The target was the DNA-binding domain protein of an iron-dependent repressor from Oscillospiraceae, with this sequence: MELSQTACRYLLTIYELGGGLDAVRSVDVSRRLNVAASSVAHMLGILDREGMIERRRYGRVRLTPDGLRSANRLYTDRMLLETYLREHLGVDGDTARLDADRCLCCLSPTTRELMNEMVLSGTPMPSVLFRQAMCS

The starting design was a 91-residue minibinder: MDEEFRRQLKRFLRLMKSLGREDFEEAPRFLKELLNGNFKSDEEVKSALEKIFESLLSFDPGEDEEDEEMLKILIKRVRFAAYLFLRWRRR

A model of the two together, with the target as the first chain:
């Protein structure tokens, strides 16, 4: 599923606020993203229709299984992109987080996977690294 | 324990629990033990990460595309945990 950059930001915000599992208040999403409550209500409506979130009591929302899978993928890719910017390009930590947030959903999934491998291939697979130490 | 490594282990454990697949996974058990500080040496931590990785590699998603996608995410998480551990220990 291809999500807009705005939808990605909302999913990641809900994921971070609730740790993936907990329902979160729409007001907390509004505060974290610094956007008007009407904008939040609009985007949550879109995400609800797309099956990414579900509504709970008292203005709370929670990630559906599909939404959680998407948010976990996006969170993982954002952390790897941020790491690439910091470790391979030398970008300052705050700037790296901001740029990763801005760029994540603007890049194709194929591009993101190649960048992910640049970060991960710089560290041996755990079994390869640890097997060498054990076999010696 | 490095704060970033601990944070990512906690998120990884929450991911595993959210999937409701405890029966394929000794991984949640090893993650809990890492977070509780039950491992005393770098070698024990490395062994736990290897067991998590091997547990994930032994899972067969078959032709289920959702299971295959899930497995890819989990493998990235354990690889990143290993990356963070090695980075931490180089300091």

The site was mostly helical. The binder's helix 4 lay along the target from Arg69 to Glu87 and also reached Glu113, Glu117, Leu120 and Thr123, mixing salt bridges with hydrophobic packing. Helix 1 met the target's Asn72, Tyr75 and the loop around Gly19, while helix 3 touched its Phe130. All structures and binding outcomes described here were predicted from models of the complex, and none was measured.

The first step was Leu15Met, in helix 1, where the leucine had rested against target Asn72. The variant outperformed the starting design in silico and became the current lead. Methionine kept the same partner, so the contacts offered no clear explanation, though its flexible, unbranched chain may have fitted more comfortably.

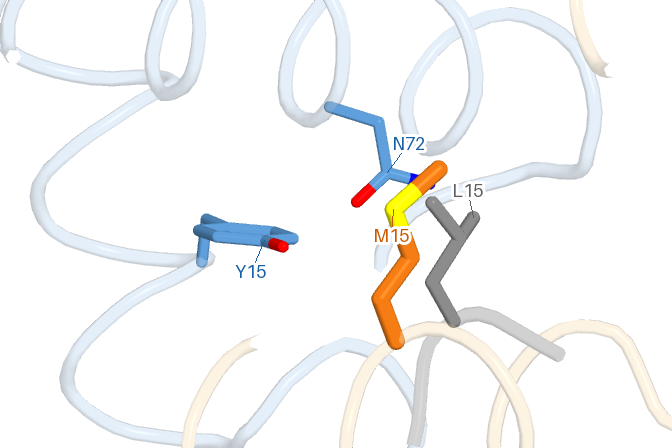
Leu15Met beside target Tyr15 and Asn72, with the old side chain in gray, the new one in orange and target residues in blue. Here and below, any dashes link polar atoms that lie close in one sampled model; the description keeps to bonds found in a majority of the models.

Next came Tyr83Trp, in helix 4. The tyrosine had packed against target Thr83 and Thr123. The swap was predicted to be neutral and was not kept. Tryptophan held those contacts and also reached target Glu87, suggesting that there was room for a larger ring but little reward for it.

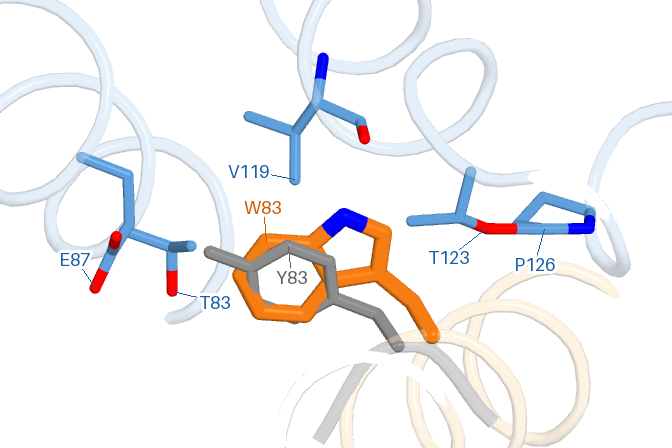
Tyr83Trp with target Thr83, Glu87, Val119, Thr123 and Pro126.

Arg77Tyr and Arg79Tyr were then made together in helix 4. Arg77 had hydrogen-bonded to target Tyr15 and Thr76 and leaned on Tyr75, while Arg79 had formed a salt bridge with target Glu117 and touched Leu120. Predicted affinity fell sharply, and the pair was discarded. No reliable binding pose emerged, so new contacts could not be assigned. Tyrosine lacks arginine's charge and flexibility, which plausibly mattered, but the loss could not be pinned on either swap alone.

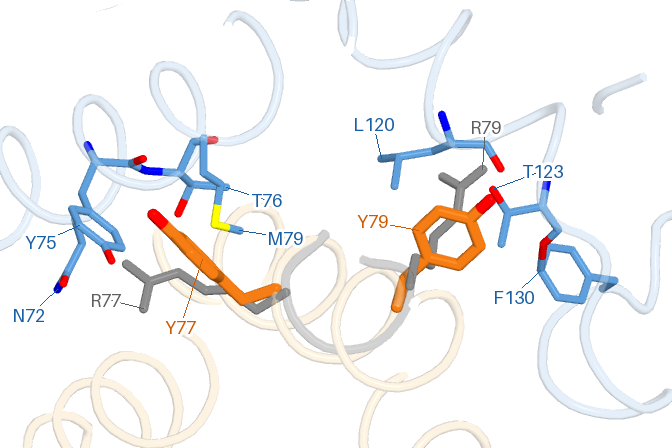
Arg77Tyr and Arg79Tyr, laid onto the earlier design's pose, near target Asn72, Tyr75, Thr76, Met79 and Leu120.

Arg11Leu replaced a helix 1 arginine that, in the current lead, lay against target Tyr75. Predicted affinity held level, and the arginine stayed. Leucine packed against target Tyr15, Gly19 and Tyr75, and the binder's Arg7 picked up a hydrogen bond to Tyr75. A positive charge seemed dispensable at position 11.

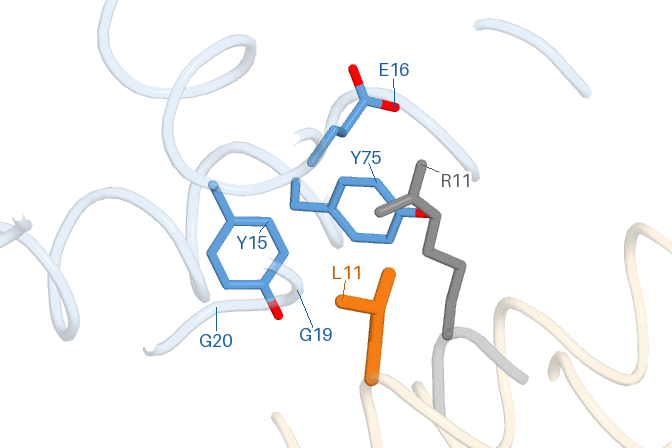
Arg11Leu with target Tyr15, Glu16, Gly19, Gly20 and Tyr75.

A turn further along helix 1, Arg14Asn changed a residue that had rested on target Gly19. This variant was a better predicted binder and took over as the current lead. The asparagine hydrogen-bonded to the backbone of Gly19 and packed against target Leu21, and the binder's Phe80 gained contact with target Val119. A glycine-rich loop leaves its backbone accessible, and a short amide may have engaged it with less loss of freedom than a long arginine.

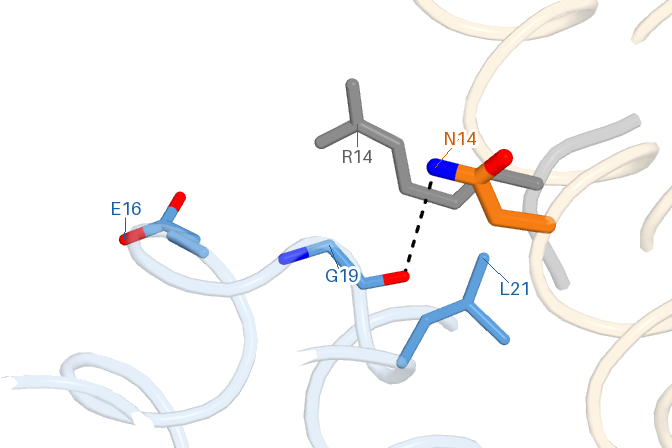
Arg14Asn with target Glu16, Gly19 and Leu21.

The following step combined Ser18Asn in helix 1 with Arg87Lys in helix 4. Ser18 had only grazed target Gly20, Leu21 and Leu68, and Arg87 had made a salt bridge with target Glu87. The pair was predicted to be strongly deleterious and was dropped. Lysine preserved the salt bridge, and Asn18 hydrogen-bonded to the backbone of target Gly19. However, the binder's Gln8 lost its hold on target Tyr75, and Arg11 lost a hydrogen bond to the backbone of target Glu16. Helix 1 may have been unsettled, although this step could not separate the swaps.

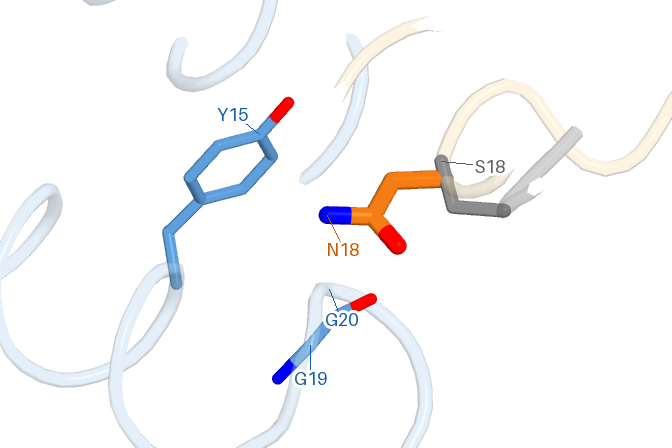
Ser18Asn, with the old binder laid onto the new pose, beside target Tyr15, Gly19 and Gly20.

In helix 3, Phe53Asp changed an aromatic ring that had been sitting on target Met125 and Pro126. The variant underperformed in silico, so phenylalanine was retained. The binder shifted its pose, and the aspartate hydrogen-bonded to both the side chain and the backbone of target Ser127, touching Pro126 but no longer Met125. Those polar bonds probably could not make up for removing a ring from a hydrophobic patch and bringing a charge up to it.

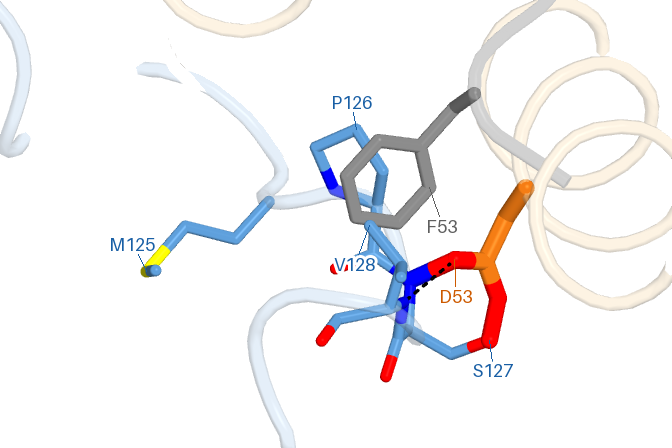
Phe53Asp with target Met125, Pro126, Ser127 and Val128.

Phe80Tyr added a hydroxyl to a helix 4 ring nestled among target Met79, Leu80, Thr83, Val119 and Leu120. The predicted effect was neutral, and the current lead stood. Tyrosine gained a hydrogen bond to Thr83 but lost contact with Val119. The new bond may have just repaid the cost of placing a polar group in a largely nonpolar pocket.

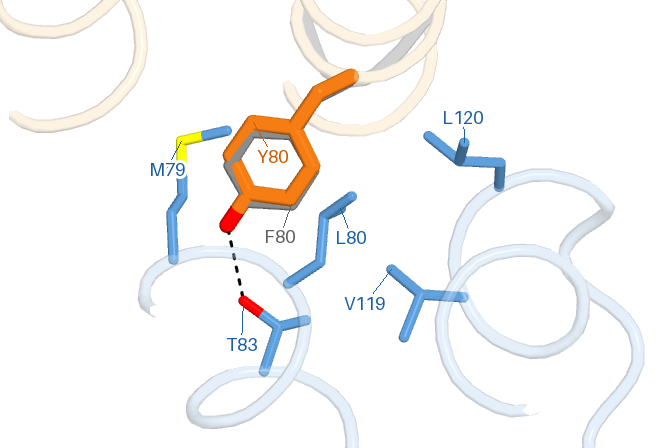
Phe80Tyr among target Met79, Leu80, Thr83, Val119 and Leu120.

Arg87Lys was then tried alone, again replacing the arginine paired with target Glu87. Predicted affinity barely moved, and the swap was not adopted. Lysine kept the salt bridge while sitting near the like charge of target Arg86, so either cation appeared to serve. This pointed to Ser18Asn, alone or in concert with the lysine, as the source of the earlier double swap's loss.

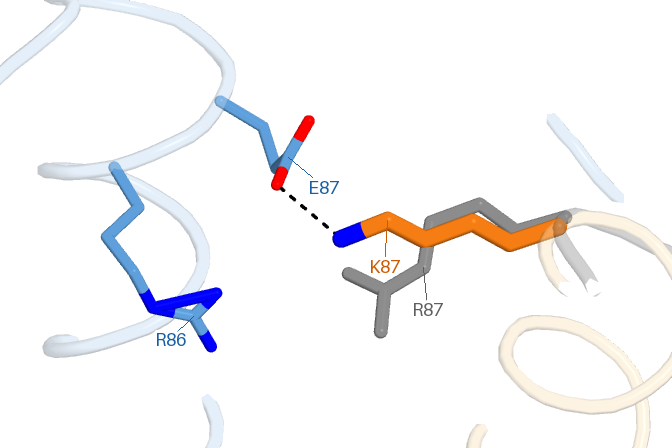
Arg87Lys with target Arg86 and Glu87.

Lys17Val altered a helix 1 residue that had only brushed target Leu21. Predicted affinity rose, making this the current lead. Valine scarcely reached Leu21 either, and the new contacts appeared elsewhere: the binder's Phe53 with target Val128, its Glu54 in a salt bridge with target Arg131, and its Lys76 with target Leu80. The benefit may have come indirectly, through a small change in how the binder sat, since local contacts did not account for it.

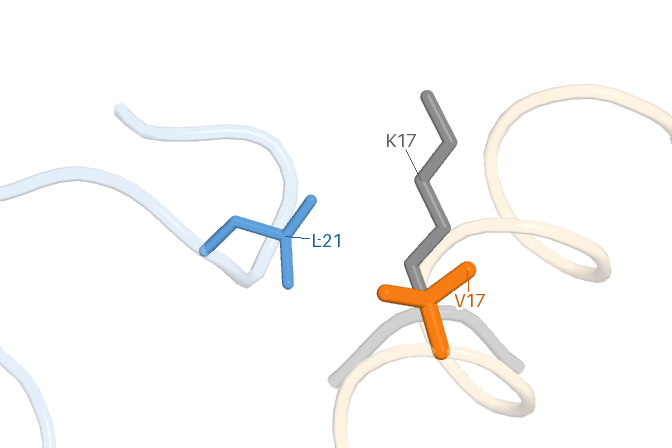
Lys17Val beside target Leu21.

Arg11Ala cut back an arginine that by then hydrogen-bonded to the backbone of target Glu16 and packed against Glu16 and Tyr75. The variant performed on a par with the current lead in silico and was set aside. Alanine touched only Tyr75. Together with the leucine result, this suggested that arginine's particular contacts contributed little here.

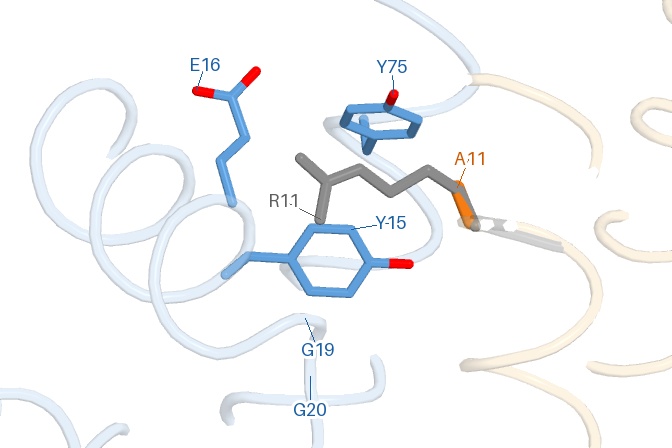
Arg11Ala with target Tyr15, Glu16, Gly19, Gly20 and Tyr75.

Ser18Asn was next paired with Tyr83Trp. The serine still lay at the fringe of target Gly20, Leu21 and Leu68, and the tyrosine against target Thr83 and Thr123. The result was a poorer predicted binder, and neither swap was carried forward. Trp83 added contact with target Glu87 and a hydrogen bond to Thr123. Asn18 packed against Leu21, while the binder's Asn14 lost both that contact and its bond to the backbone of target Gly19. Since Tyr83Trp had been neutral in an earlier design, suspicion again fell on Asn18, which may have crowded the loop.

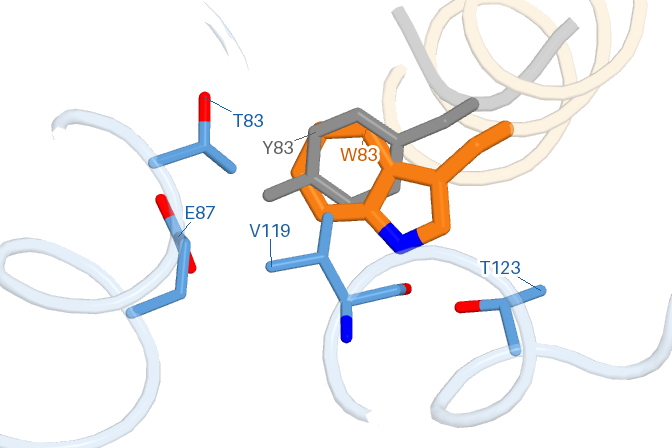
Tyr83Trp, from the variant that also carried Ser18Asn, with target Thr83, Glu87, Val119 and Thr123.

Gln8His in helix 1 and Ala82Tyr in helix 4 came together. Gln8 had packed against target Tyr75 and hydrogen-bonded to it, whereas Ala82 had hardly reached target Thr123 and Met125. The pair was predicted to be beneficial, and both swaps entered the current lead. His8 rested on target Met79, and Tyr82 spread across target Pro124, Met125 and Pro126. In helix 3, Phe53 gained contact with target Ser127, and Leu57 with target Arg131. Aromatic rings pack well against proline and methionine, which could explain the gain, but neither swap was tested alone.

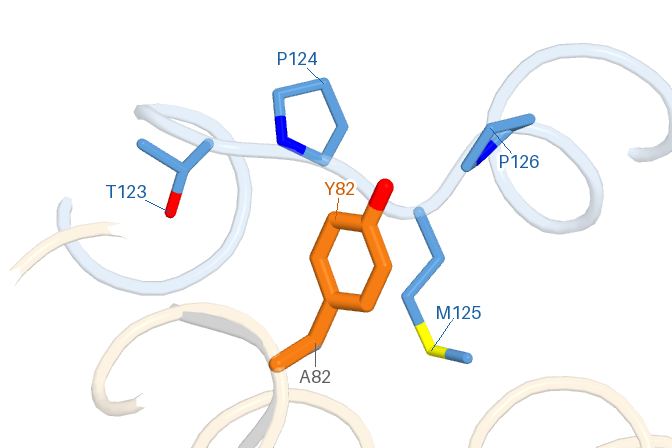
Ala82Tyr, from the variant that also carried Gln8His, with target Thr123, Pro124, Met125 and Pro126.

Glu44Asp shortened an acidic side chain in helix 3 that had no lasting contact with the target. Predicted affinity was essentially unchanged, and glutamate remained. Aspartate made no steady contact either, as might be expected of a conservative swap away from the interface.

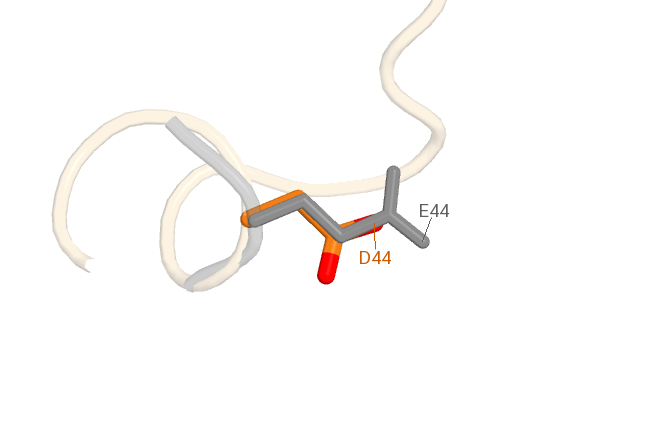
Glu44Asp, with no target residue close enough to be drawn.

Tyr83Trp and Arg87Lys were then combined. In the current lead, Tyr83 packed against target Thr83 and Thr123 and hydrogen-bonded to Glu87, while Arg87 sat near target Arg86. The variant neither outperformed nor underperformed in silico, and it was not kept. Tryptophan packed against Glu87 without the hydrogen bond, and lysine formed a salt bridge to it, still close to Arg86. One polar contact may simply have replaced another.

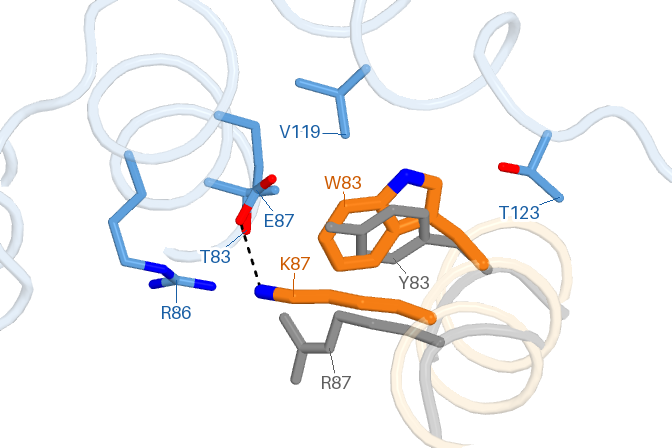
Tyr83Trp and Arg87Lys with target Thr83, Arg86, Glu87, Val119 and Thr123.

Leu86Ala trimmed a helix 4 residue that had only skimmed target Thr123. This swap was predicted to be neutral, leaving the current lead in place. Alanine was similarly marginal, and the binder's Tyr82 gained contact with Thr123. The leucine had probably added little to the interface.

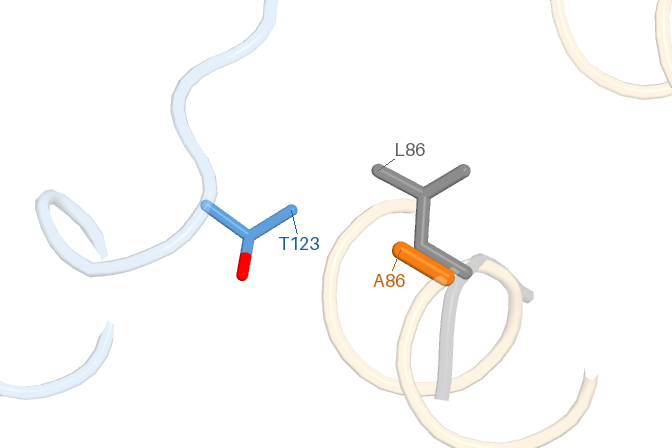
Leu86Ala beside target Thr123.

The best design overall carried Gln8His, Arg14Asn, Leu15Met, Lys17Val and Ala82Tyr. It was a far better predicted binder than the start, with a confidently modelled interface. Its sequence was: MDEEFRRHLKRFLNMMVSLGREDFEEAPRFLKELLNGNFKSDEEVKSALEKIFESLLSFDPGEDEEDEEMLKILIKRVRFAYYLFLRWRRR

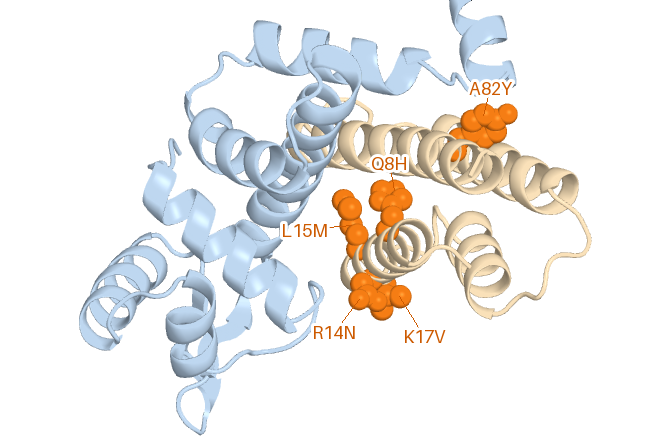
The whole final complex, with the target in pale blue, the binder in pale orange and side chains that differ from the start as orange spheres.

Taken together, the predictions favored a binder anchored by helix 4. Its position 80 suited an aromatic ring in the pocket around target Met79, Leu80 and Leu120, and position 83 accepted tyrosine or tryptophan. The best design also placed Lys76 against target Asp77 and Glu113, Arg77 against target Tyr15, Asn72 and Thr76, and Arg79 against target Glu117, although these residues were never varied singly. The target's stretch from Pro124 to Val128 appeared to want hydrophobic cover, supplied by Phe53 and by Tyr82, which arrived together with His8.

In helix 1, the predictions favored a short amide at 14 for the backbone of target Gly19, methionine at 15, valine at 17 and the small serine left at 18. Positions 11, 44 and 86 tolerated the swaps tried, and 87 took either arginine or lysine. They argued against replacing both Arg77 and Arg79 with tyrosine, putting aspartate at 53 and, by inference, putting asparagine at 18. An added hydrogen bond did not by itself raise predicted affinity, so the predictions favored keeping the surrounding packing intact when introducing one.